Mutating a minibinder against a Streptomyces HEPN domain protein

The surface that the binder covered on its target, a SAV-6107-like HEPN domain-containing protein from Streptomyces, was mostly helical, with leucines and small residues bordered by arginines. The binder was a 76-residue minibinder with two helices. All structures and outcomes described here came from model predictions, and none from experiment.

Target sequence: MRAEAPVHRWPDVGRMVDWRSADALVLTADSVLNRAVEAPPARELVEERSRRLRRGLGEWCEVFAGATHPGARALVRAGRRRVSRPEGGGGEENAWLVLRQVAALVRGFHDLAVRLRGHEGAESP

Starting binder: MRRRRRRRRRRRRRRRRDFIEQFFDQVDIMDDLMDDVKPFIRPSEGEDEDFIEEVLEFLMDMFGEFEREFLKLLRR

The binder's second helix laid Phe51, Val55, Leu59, Phe63 and Phe66 along the target helix bearing Gln101, Ala104, Leu105, Gly108 and Leu112. On its first helix, Asp25 and Asp36 formed salt bridges with target Arg85 and Arg77, respectively. Each mutant was made from, and compared with, the current lead, initially this starting design.

Bearing Leu33 to Met, Phe40 to Lys, Phe70 to Val and Arg76 to His, the binder was predicted to bind much less strongly. Phe40 had rested on target Pro70 and Phe70 on target Leu97, while the binder's Leu33 grazed target Ala74 and Ala78. Losing both rings may have removed useful hydrophobic surface, but the mutant could not be placed reliably, and no single mutation could be blamed.

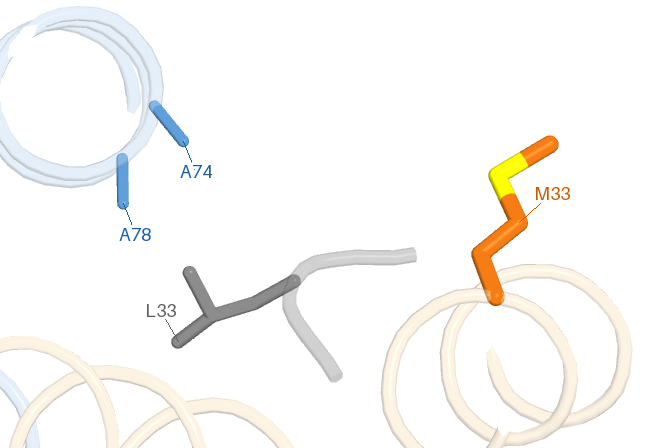
Leu33 to Met, overlaid on the earlier pose near target Ala74 and Ala78, with the old side chain gray, the new one orange and target residues blue. These views use one predicted model apiece and draw its polar contacts as dashes; some don't hold up in repeat predictions, and the text doesn't count them.

Introducing Phe40 to Glu and Glu49 to Pro decreased the predicted affinity and left the binding mode uncertain. A carboxylate is a poor substitute for a ring against target Pro70. Proline might also have disturbed the second helix, where Glu49 had lightly touched target His8, Trp10 and His69.

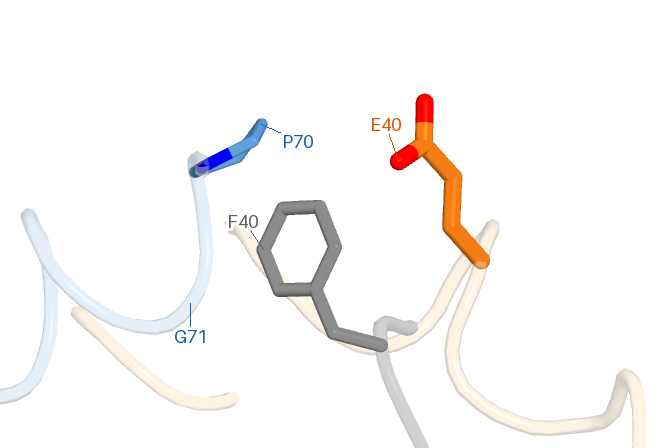
Phe40 to Glu, overlaid on the earlier pose beside target Pro70 and Gly71.

Following Arg15 to Tyr, Ile29 to Val, Asp36 to Glu and Glu69 to Leu, the complex showed impaired binding in the model, with no dependable pose. Ile29 had lain against target Arg81, Asp36 had paired with target Arg77, and Glu69 had touched target Val37. Valine shortens a side chain and glutamate moves a charge outward, so even these conservative changes could have loosened the fit.

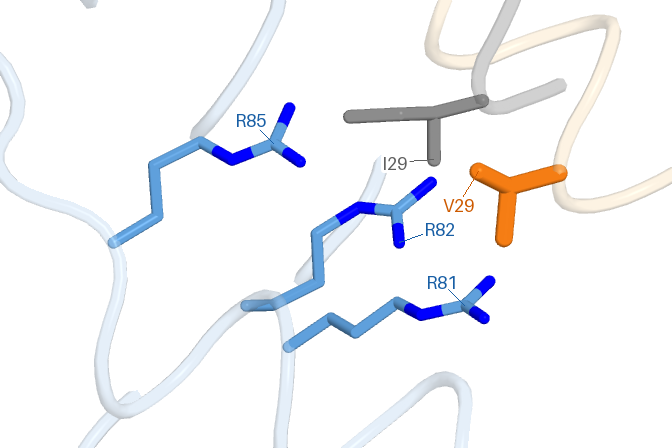
Ile29 to Val, with target Arg81, Arg82 and Arg85.

With Ile29 to Gln, Phe51 to Arg, Leu56 to Ala and Phe70 to Ile, the binder was expected to bind far more weakly, and its position was unresolved. Phe51 had nestled among target Trp10, Leu112, Arg115 and Leu116. Putting a positive charge into that largely hydrophobic patch, beside an arginine, was one plausible cause, although the other mutations also removed nonpolar surface.

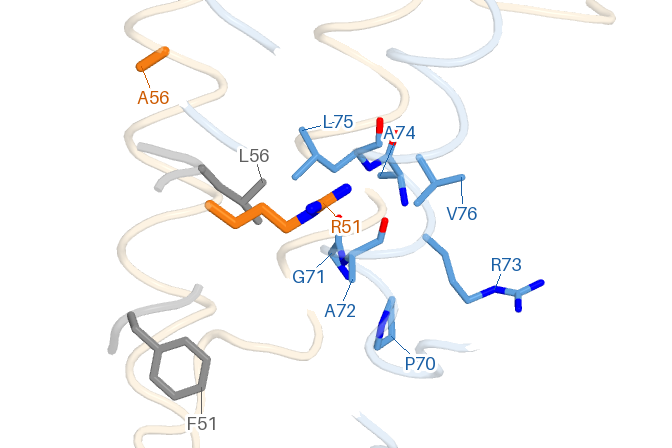
Phe51 to Arg and Leu56 to Ala, overlaid on the earlier pose, with target Pro70 through Val76.

Introducing Phe70 to Tyr alone increased the computed affinity. The ring, near the end of the second helix, kept its contact with target Leu97, reached target Val37 and gained a hydrogen bond to the Leu97 backbone. Tyrosine probably suited this spot because it added a polar group without giving up aromatic packing. This mutant became the current lead.

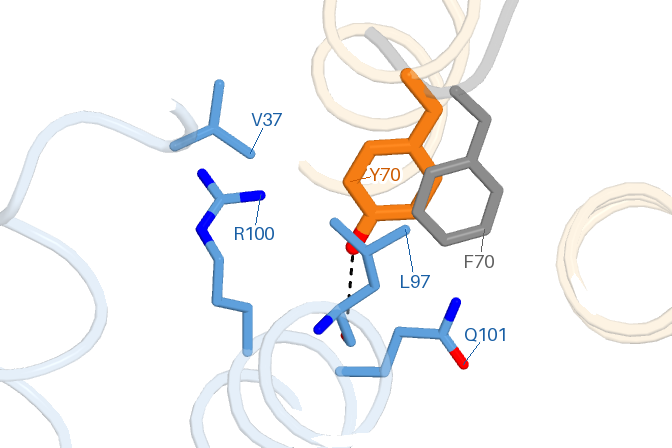
Phe70 to Tyr, with target Val37, Leu97, Arg100 and Gln101.

After Phe19 to Trp and Phe40 to Leu, predicted binding was severely impaired. In the current lead, Phe19 lay against target Glu93, and Phe40 against target Pro70 and Gly71. One side chain grew and the other shrank, but without a trustworthy pose their effects could not be separated.

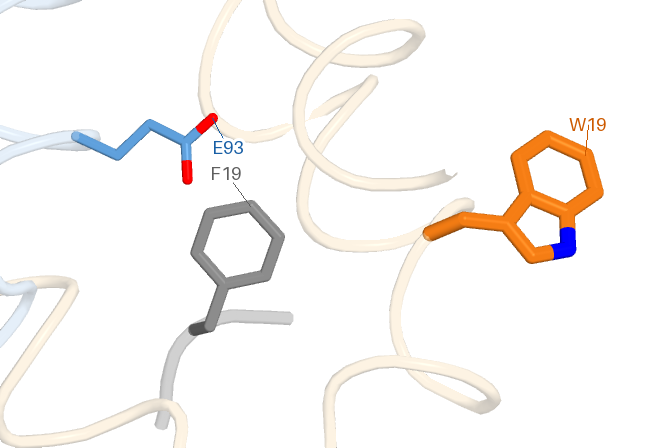
Phe19 to Trp, overlaid on the earlier pose next to target Glu93.

Bearing Asp36 to Ala and Glu49 to Asp, the binder was modelled to bind more strongly. Ala36 gave up the salt bridge to target Arg77 and only brushed target Pro70, Gly71 and Ala74, while Asp49 lost the hydrogen bonds to target His8 and His69. Those losses did not explain the gain. A small shift of the first helix might have, since binder Glu21 now paired with target Arg85, and binder Arg15 and Asp18 met target Gly89. Both mutations were carried forward.

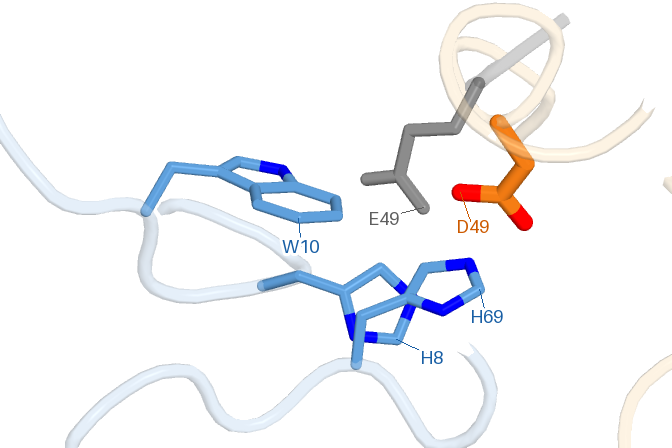
Glu49 to Asp, with target His8, Trp10 and His69.

Introducing Arg5 to Gly, Phe40 to Leu, Val55 to Leu and Glu69 to Val lowered the predicted affinity. Val55 had fitted against target Gly108, Asp111 and Leu112, whereas leucine kept only Gly108, suggesting a poorer fit for the longer side chain. Val69 lost a salt bridge to target Arg100. Leu40 touched target His69 as Phe40 had, and position 5 stayed off the interface.

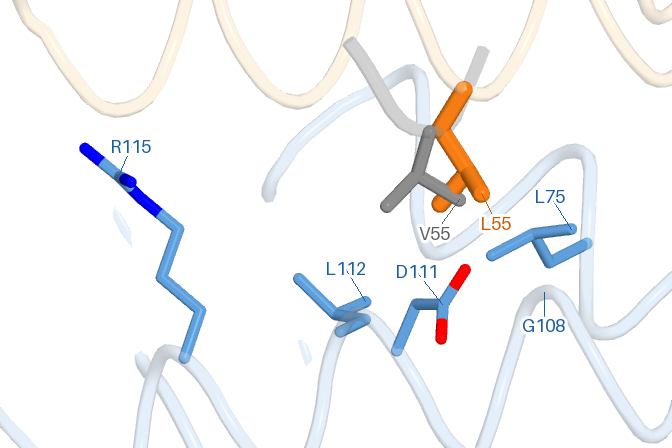
Val55 to Leu, with target Gly108, Asp111, Leu112 and Arg115.

Following Arg15 to Asn, Asp25 to Leu, Phe66 to Tyr and Glu69 to Val, the complex showed improved binding in the prediction. Leu25 traded salt bridges with target Arg82 and Arg85 for packing against Arg81 and Arg82, whose long stems offer nonpolar surface. Tyr66 kept target Arg100 and Gln101 and exchanged Ala104 for Leu97. Asn15, still beside target Gly90, removed a positive charge from a helix facing arginines. Val69 again lacked the bridge to target Arg100, which therefore seemed dispensable. The mutations shared the credit and all entered the current lead.

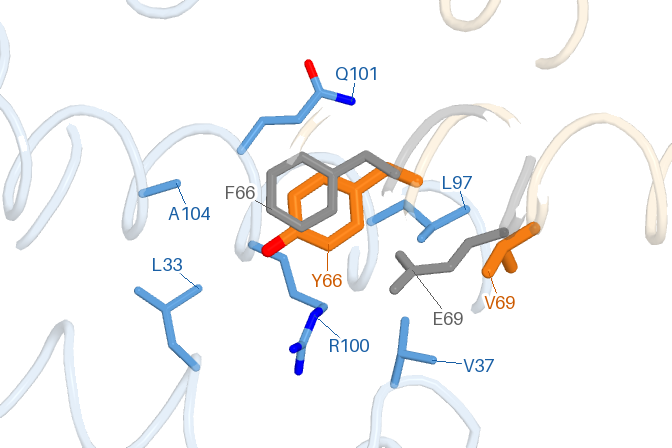
Phe66 to Tyr and Glu69 to Val, with target Leu33, Val37, Leu97, Arg100, Gln101 and Ala104.

Carrying Leu56 to Phe, the binder was predicted to bind with about the same strength. Leucine had only skimmed target Gly71, while the ring settled on Gly71 and Leu75. Elsewhere, binder Arg76 lost a salt bridge to target Glu93. The added contact brought no clear benefit, and Leu56 was retained.

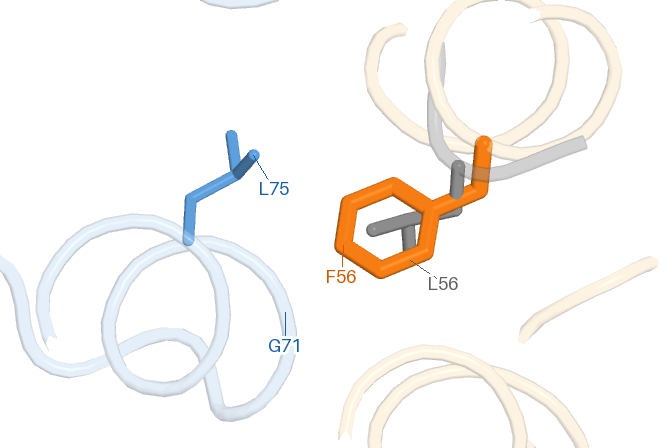
Leu56 to Phe, with target Gly71 and Leu75.

Introducing Gln26 to Leu and Ile52 to Val sharply decreased the modelled affinity, and no reliable pose emerged. Ile52 had filled a niche formed by target Trp10, His69, Gly71, Ala72 and Leu112, which valine may have underfilled. Equally, leucine could not offer target Gln101 the polar partner that Gln26 had.

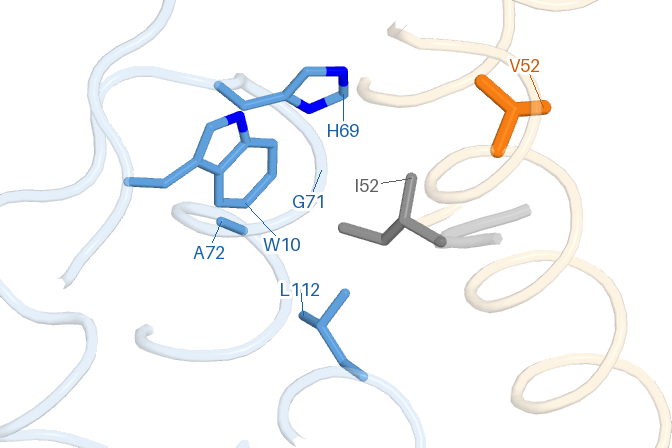
Ile52 to Val, with target Trp10, His69, Gly71, Ala72 and Leu112.

Following Gln22 to Glu and Glu47 to Gly, computed binding improved. Gln22 had made a hydrogen bond to target Arg82. Glutamate, nearly identical in shape but charged, formed salt bridges with target Arg82 and Arg85 and stayed against target Asn94. Position 47 made no lasting contact before or after, so charge pairing was the likelier cause, although it was not tested alone. This mutant became the current lead.

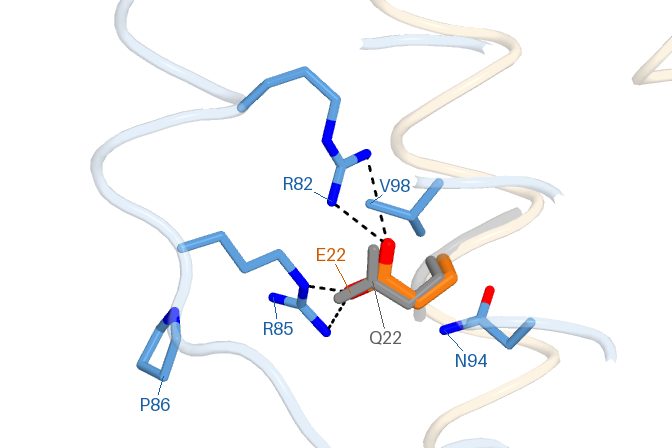
Gln22 to Glu, with target Arg82, Arg85 and Asn94.

Bearing Leu33 to Phe, the binder was expected to bind much less strongly. Leucine had rested on target Ala74, and the ring added target Leu75. However, binder Asp49 lost the hydrogen bond it had been making to target His69, and binder Phe58 left target Ala104. The extra bulk may have pushed the binder out of its best alignment.

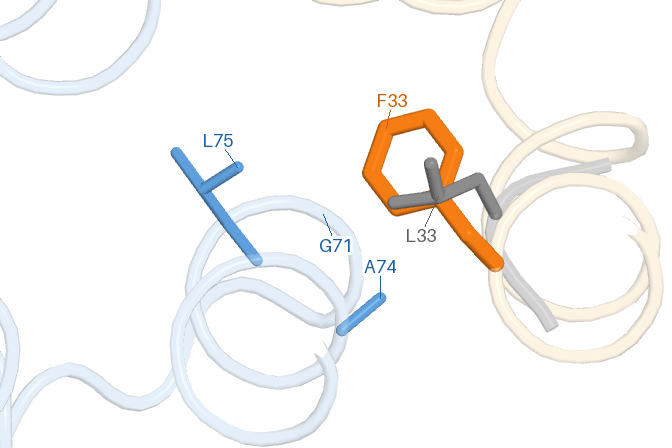
Leu33 to Phe, with target Gly71, Ala74 and Leu75.

Introducing Asp28 to Tyr and Ala36 to Thr reduced the predicted affinity. Tyr28 replaced a salt bridge to target Arg81 with a hydrogen bond and packing, though binder Asp32 now paired with that arginine. Thr36 pressed on target Pro70 and Ala74, which alanine had merely brushed. Either the lost charge or the added bulk could have been responsible.

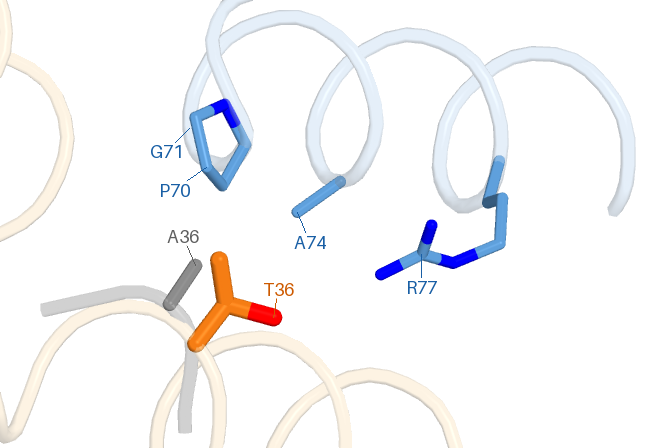
Ala36 to Thr, with target Pro70, Gly71, Ala74 and Arg77.

After Asp18 to Gln, Ala36 to Gln, Glu65 to Ile and Arg76 to Phe, the modelled complex showed greatly impaired binding and no settled pose. Asp18 had touched target Gly89, and the terminal Arg76 had paired with target Glu93, which phenylalanine cannot do. Glutamine might also have crowded the space near target Pro70 and Ala74, but the cause remained unclear.

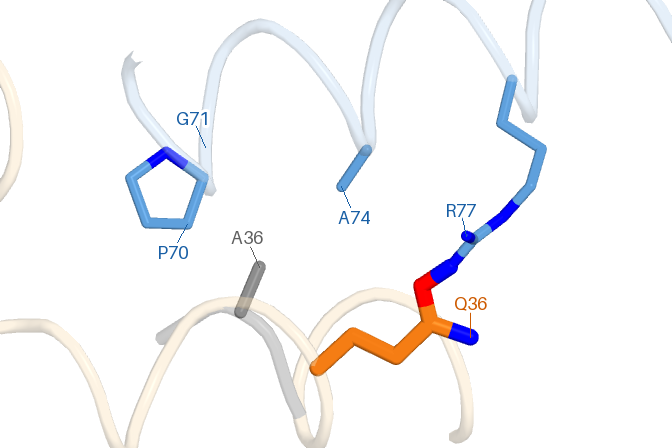
Ala36 to Gln, with target Pro70, Gly71, Ala74 and Arg77.

With Phe19 to Trp and Pro43 to Arg, the binder was predicted to bind far less strongly. Tryptophan touched target Gly90 and Asn94 just as phenylalanine had, and position 43, in the loop between the helices, stayed clear of the target. Binder Asp49 lost its hydrogen bond to target His69, a small change for so large a drop.

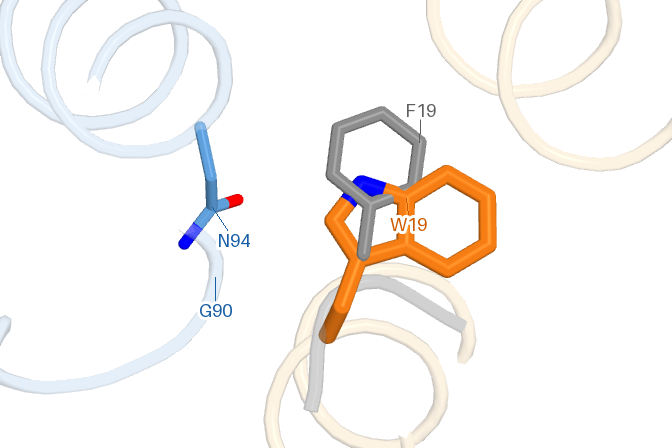
Phe19 to Trp, with target Gly90 and Asn94.

Introducing Phe19 to Trp by itself also greatly decreased the computed affinity, so this mutation was sufficient for a large loss. The ring again met target Gly90 and Asn94, and only the contact of binder Tyr66 with target Leu97 disappeared. The contacts explained little, though the larger indole may have fitted awkwardly beside the target loop.

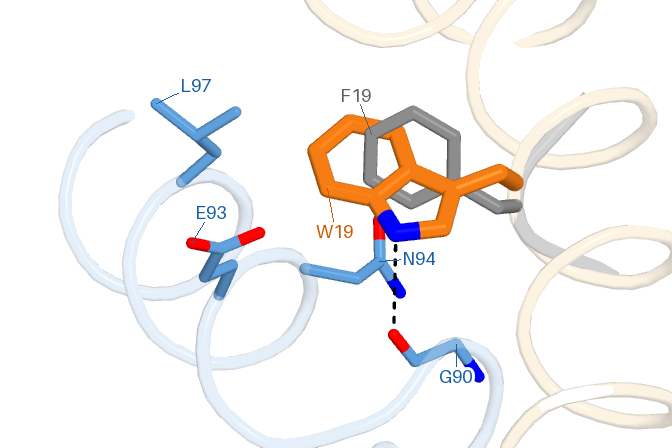
Phe19 to Trp, with target Gly90, Glu93, Asn94 and Leu97.

Following Leu33 to Phe and Val55 to Leu, predicted binding was much weaker. Phe33 again reached target Leu75, and binder Asp49 again lost target His69. Leu55 kept target Leu112 but moved from Gly108 to Asp111. Because Phe33 alone had caused a large drop, leucine's share was uncertain, but it provided no rescue.

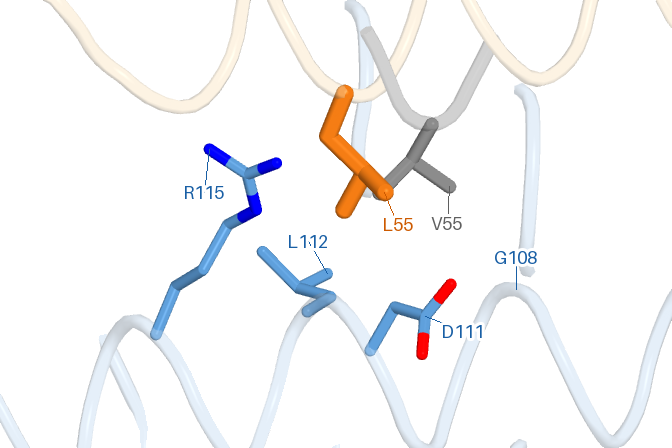
Val55 to Leu, with target Gly108, Asp111, Leu112 and Arg115.

The best design overall was the lead that emerged from Gln22 to Glu and Glu47 to Gly. It also carried Asn15, Leu25, Ala36, Asp49, Tyr66, Val69 and Tyr70. It was predicted to bind far better than the starting design, with a confidently modelled interface.

Final binder: MRRRRRRRRRRRRRNRRDFIEEFFLQVDIMDDLMDAVKPFIRPSEGGDDDFIEEVLEFLMDMFGEYERVYLKLLRR

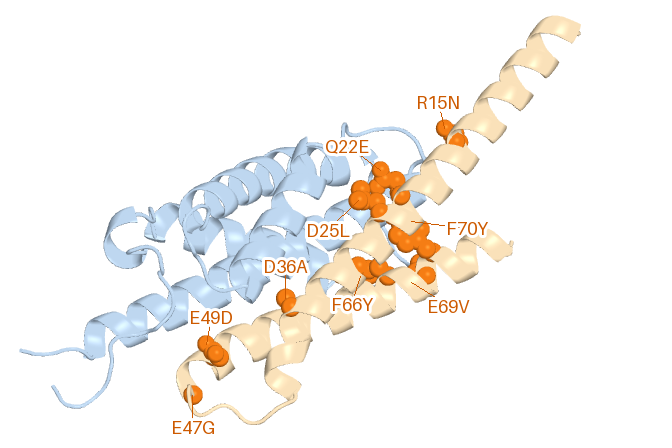
The whole final complex, with the target pale blue, the binder pale orange and side chains that differ from the start shown as orange spheres.

For this target, the predictions favored a hydrophobic second helix, with binder Phe51, Ile52, Val55, Phe58, Leu59, Met62 and Phe63 covering the target from Gln101 to Leu116 and the niche by Trp10. Tyrosines at binder positions 66 and 70 suited the partly polar surface around target Leu97, with Tyr70 finally hydrogen bonding to target Asn94. Only Tyr70 was shown to help on its own. On the first helix, the favored arrangement set acidic residues at 21, 22, 28 and 32 against target Arg77, Arg81, Arg82 and Arg85, with Leu25 on the arginine stems.

The predictions most clearly disfavored extra bulk at binder positions 19 and 33, where phenylalanine and leucine, respectively, served better. More tentatively, because the evidence came from combined mutations, they favored keeping Gln26, Phe40, Ile52, Val55 and a small Ala36, and avoiding charge at 51. More contact at a mutated position did not by itself mean stronger predicted binding.